# Side-chain substitutions in a minibinder against a KTSC domain-containing protein

The starting design is a helical minibinder of 92 residues that rests mainly by its second helix against a KTSC domain-containing protein from Bacteroidota. All structures and effects on binding described here come from computation, and none has been measured.

Target sequence, which may be one domain of the protein: MRVIGYIEHPVYKISVFSWSEKYIVKIEAGFFEQSYKFRYDEFSNWEELKLVFDEVMIEAIRKTFMQMGKDMKEARISYGNKPRKV

Starting binder sequence: SPDARELIEIARELAELSRDERSFAREFPYLFFMVADGIMLARREGYNRLADASEKLSRAMNYGTGAEKHEAYREFRAALMSALRKLERLNN

Near one end of helix 2, binder Pro29 makes a backbone-to-backbone hydrogen bond with target Phe31, while binder Tyr30 lies against target Phe31, Met72 and Arg76. Binder Phe32 covers target Ala29 and Gly30, and binder Phe33 meets a hydrophobic patch around target Phe32 and Phe65. Farther along, binder Ala36, Ile39 and Met40 gather around Val11 in a target loop. Salt bridges border this surface, joining binder Glu13, Glu27 and Asp37 to target Lys73, Arg76 and Arg62, respectively.

Each variant is made from, and compared with, the working design, meaning the best design so far. All substitutions are in the binder.

## Helix 2 and the target's aromatic surface

F33D puts a carboxylate in place of the ring that contacts target Phe32, Phe65, Met66 and Gly69. The variant is predicted to bind much more weakly and is set aside. No reliable bound arrangement emerges, probably because burying a charge against this nonpolar patch costs hydration and offers nothing in return.

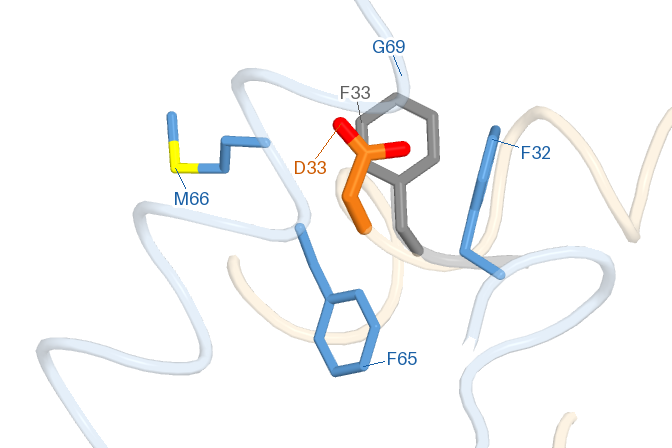
F33D beside target Phe32, Phe65, Met66 and Gly69, with the old side chain gray, the new one orange and target residues blue. In every panel, a dashed line is a polar contact in that particular model; some don't hold up in repeat predictions, and the text doesn't count them.

P29V and I39V together alter the proline lying on target Phe31 and the isoleucine lying on target Val11. The pair is computed to be highly unfavorable. The binder can no longer be placed with confidence, and this variant alone cannot show which valine is responsible.

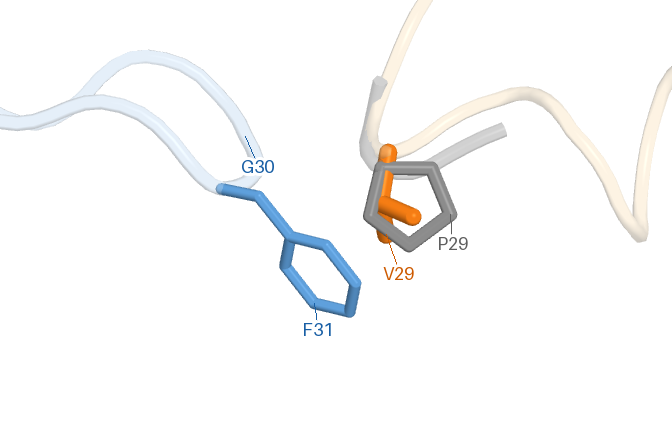
P29V with target Gly30 and Phe31.

In E27N, a shorter, neutral amide replaces the glutamate that pairs with target Arg76. This is expected to reduce affinity sharply, and the geometry of the complex becomes uncertain. Asparagine cannot form a salt bridge, which suggests that the charge pair helps anchor this end of helix 2.

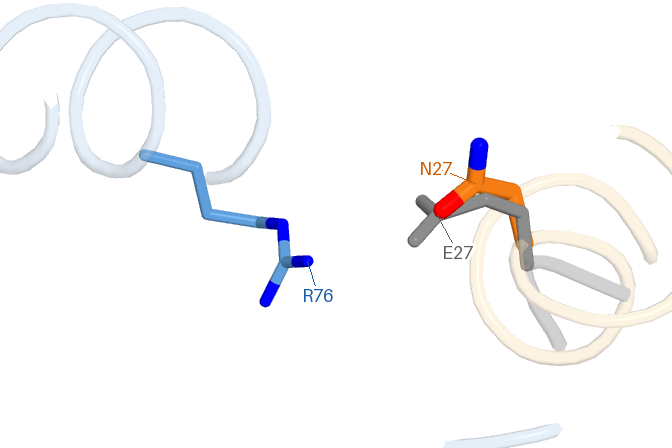
E27N with target Arg76.

F33L keeps a hydrophobic side chain where the ring meets target Phe32, Phe65, Met66 and Gly69. Weaker binding is predicted. Leucine still reaches target Phe32 and Phe65 but not Met66 or Gly69, and at target Val11, binder Phe32 gains contact as binder Met40 loses it. Leucine may simply fit the patch less well in this setting, although it is tolerated better than a charge.

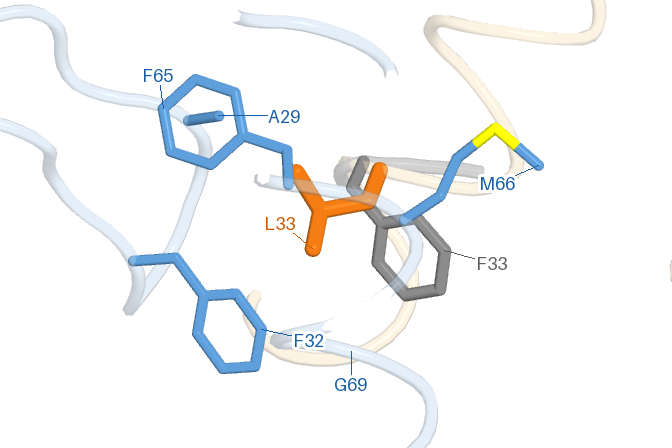
F33L among target Ala29, Phe32, Phe65, Met66 and Gly69.

Y30Q exchanges the tyrosine resting on target Phe31, Met72 and Arg76 for a flexible amide. The substitution is predicted to be deleterious. Glutamine touches target Phe31 and Phe32 and hydrogen-bonds to Arg76, but the Met72 contact disappears, as does the salt bridge from binder Glu27. The ring plausibly both covers nonpolar surface and holds the arginine in position for that bridge.

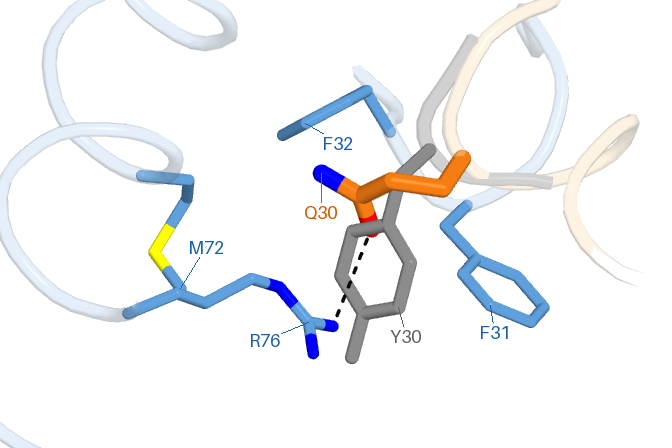
Y30Q with target Phe31, Phe32, Met72 and Arg76.

P29I changes only the proline that lies against target Phe31 and hydrogen-bonds to its backbone. Binding is predicted to be far weaker, with no dependable model of the complex. Isoleucine, like valine, branches at its beta carbon, and bulk so near the main chain may obstruct the close approach of the two backbones.

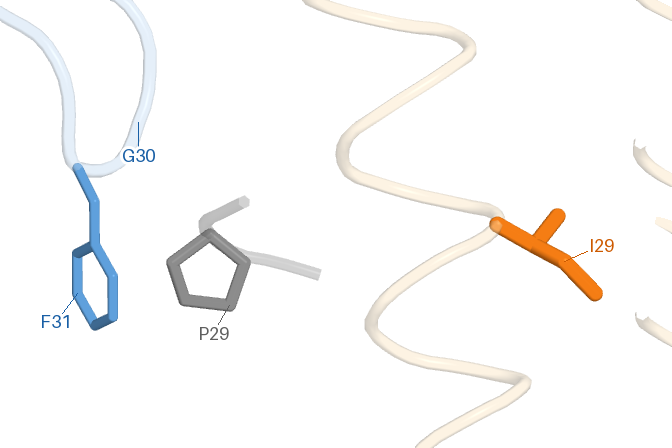
P29I laid onto the earlier design's pose, with target Gly30 and Phe31.

E27K reverses the charge paired with target Arg76, while Y30Q removes the ring next to target Phe31, Met72 and Arg76. Together they are expected to reduce affinity greatly, so the starting design remains the working design. The binder finds no well-defined placement. Since Y30Q alone is milder, repulsion between lysine and the target arginine probably adds to the loss.

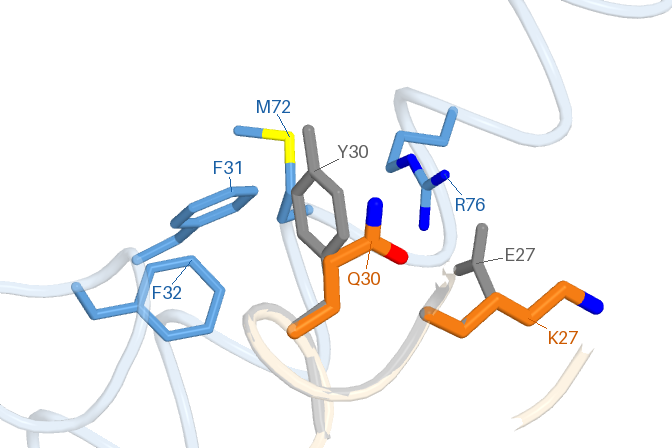
E27K and Y30Q laid onto the earlier design's pose, with target Phe31, Phe32, Met72 and Arg76.

F32A and F33P replace adjacent rings, the first on target Ala29 and Gly30, the second on target Phe32, Phe65, Met66 and Gly69. The variant is predicted to bind more tightly and becomes the working design. Alanine only grazes target Ala29 and Gly30, and proline retains target Phe32 and Phe65.

These contacts do not explain the gain, since leucine at position 33 reaches the same partners as proline. Compact side chains might let the helix settle differently, or proline might favor a suitable local backbone shape. Neither substitution can be credited separately.

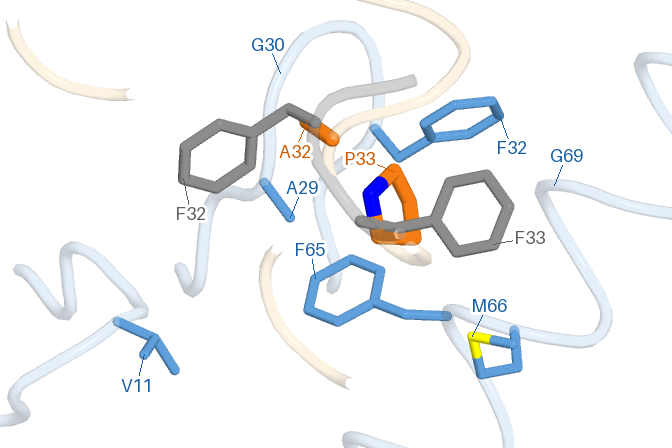
F32A and F33P with target Val11, Ala29, Gly30, Phe32, Phe65, Met66 and Gly69.

## The target loops at Val11 and Phe31

I39A trims the isoleucine that contacts target Val11 to a methyl group. The change is computed to be favorable and joins F32A and F33P in the working design. Alanine hardly reaches the valine, but binder Pro33 gains contact with target Ala29. Less bulk beside the loop may allow better seating elsewhere along the helix.

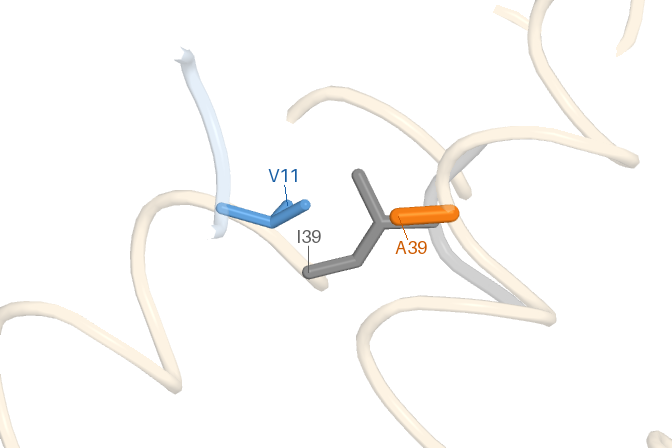
I39A with target Val11.

P29F introduces an aromatic ring at the proline that meets target Phe31. It is predicted to be neutral and is not kept. Phenylalanine preserves the backbone hydrogen bond and lies on target Gly30 and Phe31. Binder Met40 gains target His9, while binder Ala32 and Pro33 lose target Ala29. Proline thus appears dispensable here, which fits the idea that beta branching is the difficulty, although valine and isoleucine were examined in a different background.

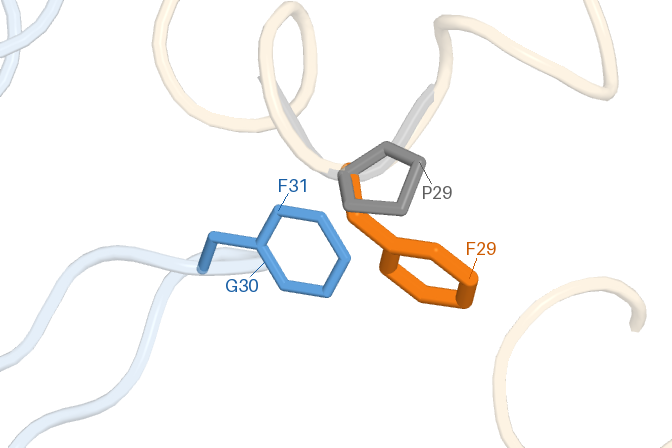
P29F with target Gly30 and Phe31.

Y30Q, at the tyrosine touching target Phe31, Met72 and Arg76, is next combined with E55F, at a helix 3 glutamate touching target Pro10. Much weaker binding is predicted. Glutamine keeps target Phe31 and hydrogen-bonds to Arg76, but the salt bridge from binder Glu27 is again lost. The new phenylalanine reaches target Pro10 and Val11, and binder Met40 loses the valine. Either site could contribute to the penalty.

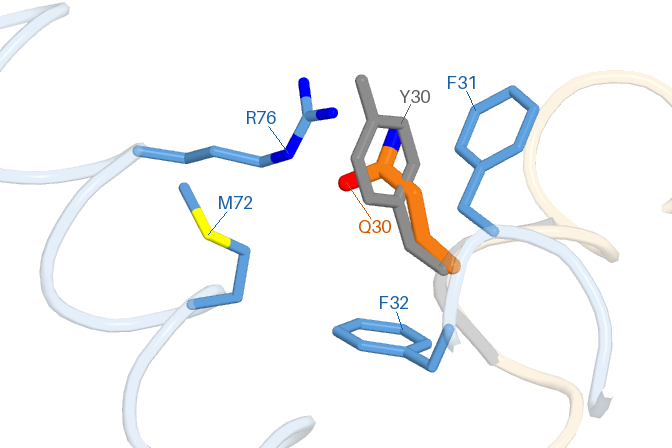
Y30Q with target Phe31, Phe32, Met72 and Arg76.

E55H alters only the glutamate beside target Pro10. The substitution is computed to be strongly unfavorable, and glutamate stays. Histidine touches both target Pro10 and Val11 with no loss elsewhere, so the contacts offer no clear explanation. A ring may crowd this loop, or the negative charge may be useful in itself.

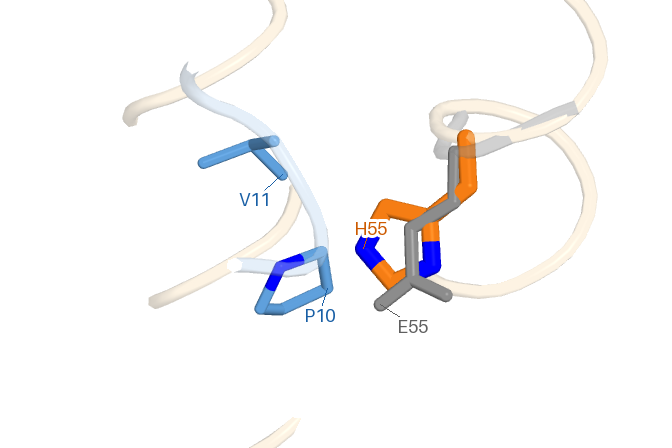
E55H with target Pro10 and Val11.

## Along the target's helical face

M34W enlarges a methionine that only brushes target Met66, and R44H replaces an arginine that pairs with target Glu59 but lies near the like charge of Arg62. Predicted affinity is about the same, and neither is retained. Tryptophan spreads over target Met66, Gly69 and Lys70, histidine makes no lasting contact, and binder Pro33 loses target Ala29. Gains and losses may cancel, or both sites may matter little.

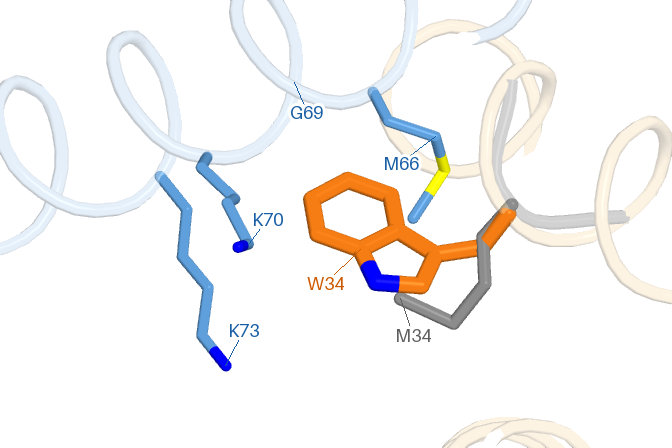
M34W with target Met66, Gly69, Lys70 and Lys73.

E27M and Y30I put aliphatic side chains in place of the glutamate bridging to target Arg76 and the tyrosine on target Phe31, Met72 and Arg76. The combination is predicted to be severely deleterious. Methionine has no stable partner, and isoleucine keeps target Phe31 and Arg76 but misses Met72. Hydrophobicity alone seems a poor substitute for an acid and a ring around this arginine.

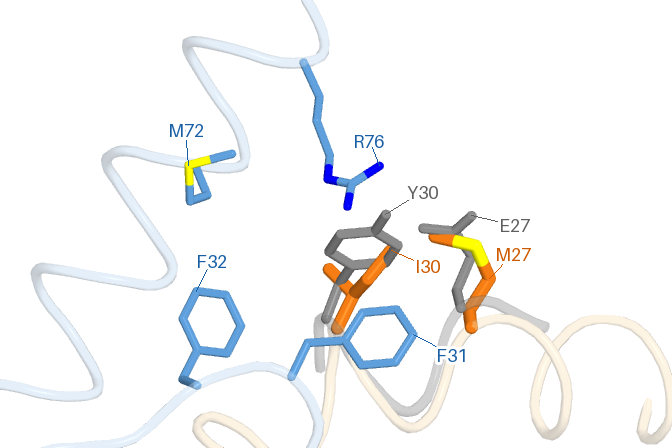
E27M and Y30I with target Phe31, Phe32, Met72 and Arg76.

E13D shortens the helix 1 acid paired with target Lys73, and D37L replaces the aspartate that lies on target Arg62 and Met66 and bridges to the arginine. This variant is expected to reduce affinity and is dropped. The shorter acid no longer holds the lysine, while leucine keeps the packing without the charge pair. Binder Pro33 trades target Ala29 for Met66, binder Glu55 takes over from Met40 at target Val11, and binder Glu6 loses a salt bridge to target Arg62. The lost charge pairs may matter, but their shares cannot be separated.

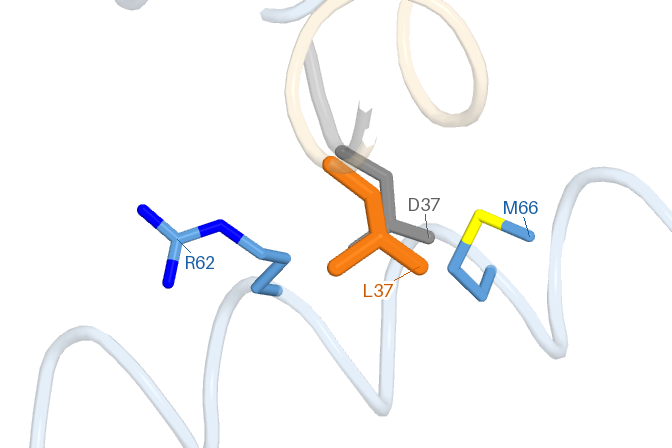
D37L with target Arg62 and Met66.

D37S places a small hydroxyl side chain at the same aspartate, against target Arg62 and Met66. It is predicted to bind much more tightly and is carried into the working design. Serine keeps both contacts and hydrogen-bonds to the arginine. Binder Ile10, Met40 and Leu41 gain packing on target Met66, His9 and Arg62, respectively. A salt bridge from position 37 therefore seems unnecessary. Serine probably satisfies the arginine at a lower cost in desolvation, while its size lets neighboring side chains close in.

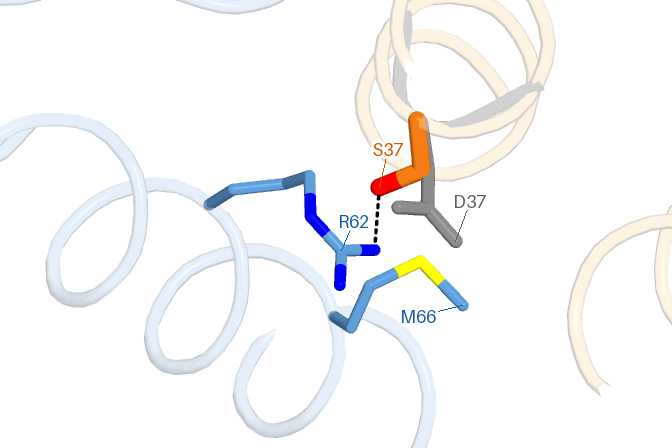
D37S with target Arg62 and Met66.

## The rim and the supporting helices

L50F changes a helix 3 leucine that has no persistent contact with the target. The computed effect is neutral, so leucine is kept. Phenylalanine also fails to engage the target, as might be expected outside the binding surface.

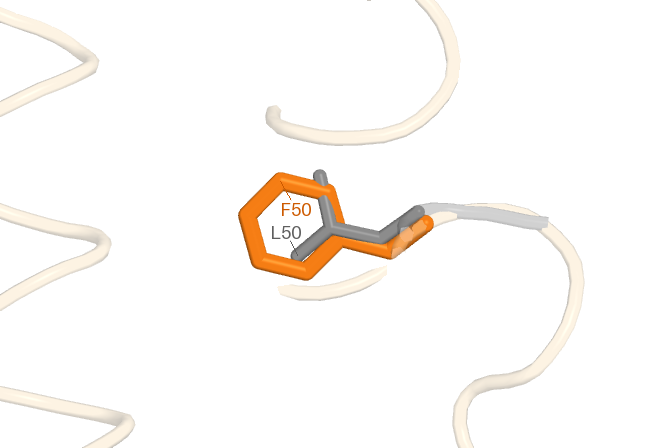
L50F, with no target residue near enough to be drawn.

A32Y puts a ring on the alanine touching target Ala29, and N91L changes a helix 4 residue with no regular target partner. Affinity is expected to stay much the same, and the pair is not adopted. Tyrosine lies on target Val11, Ala29 and Gly30 and hydrogen-bonds to the valine backbone, while leucine remains unengaged. Position 32 apparently has room for a ring, but the added contacts bring no evident benefit.

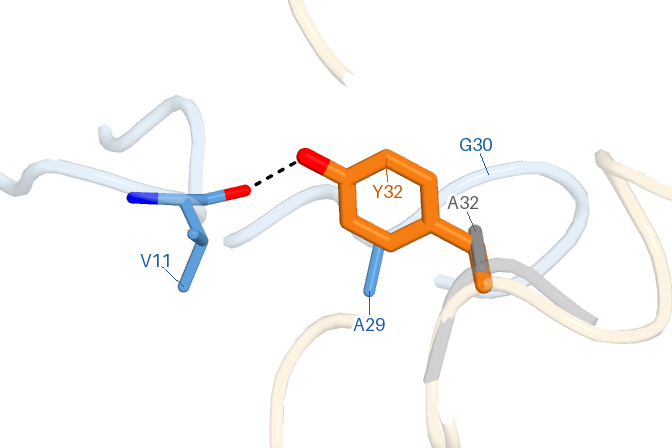
A32Y with target Val11, Ala29 and Gly30.

M34I alters the methionine that skims target Met66, and R44N removes the arginine paired with target Glu59 and close to Arg62. The variant is predicted to be neutral, leaving the working design unchanged. Isoleucine settles against target Met66, whereas asparagine finds no consistent partner. The arginine's attraction to one neighbor may be offset by repulsion from the other, making it inexpensive to lose.

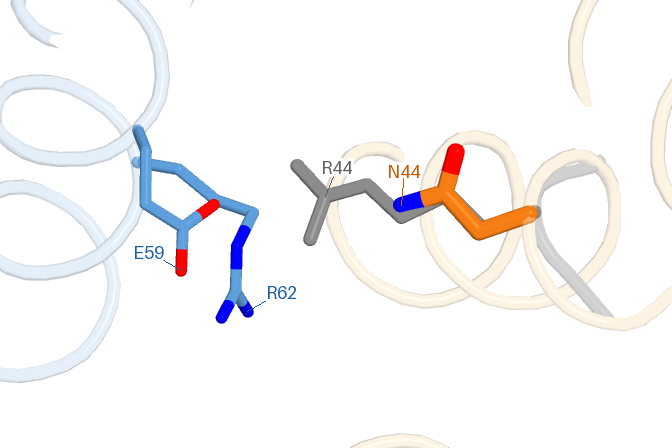
R44N with target Glu59 and Arg62.

## The interface as a whole

The best design carries F32A, F33P, D37S and I39A. It is predicted to bind much more tightly than the starting design, with a confidently modelled interface.

Final binder sequence: SPDARELIEIARELAELSRDERSFAREFPYLAPMVASGAMLARREGYNRLADASEKLSRAMNYGTGAEKHEAYREFRAALMSALRKLERLNN

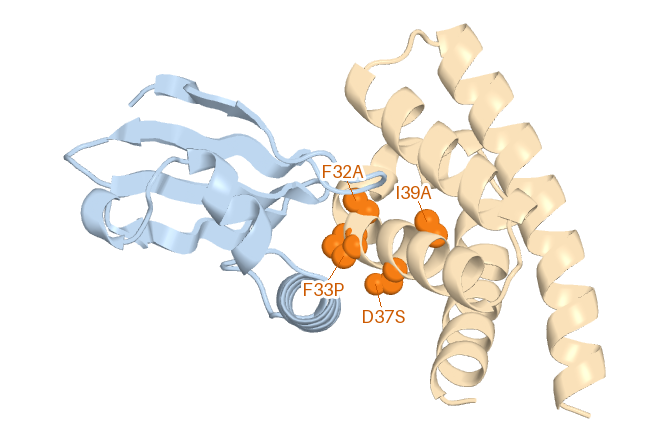
The whole final complex, with the target pale blue, the binder pale orange and the side chains that differ from the start as orange spheres.

The predictions favor a binder whose second helix is anchored by Glu27 and Tyr30, an acid and an aromatic ring that together engage target Arg76 and the surface at Phe31 and Met72. Binder position 29 should preserve the backbone hydrogen bond to target Phe31, as proline and phenylalanine both do. Position 33 suits a nonpolar residue against target Phe32 and Phe65, with proline favored when introduced alongside alanine at 32.

Farther along the helix, the predictions favor small side chains: serine at binder position 37 to hydrogen-bond with target Arg62, and alanine at 39 beside target Val11. Glutamate is preferred at binder position 55, next to target Pro10, whereas positions 34, 44, 50 and 91 tolerate the substitutions examined.

The changes to avoid, by these predictions, are a carboxylate at 33, beta branching at 29, loss of the acid at 27 or the ring at 30, and a ring in place of the acid at 55. Added bulk brings no computed gain against this target, which appears to favor a compact helical face with its anchoring residues intact.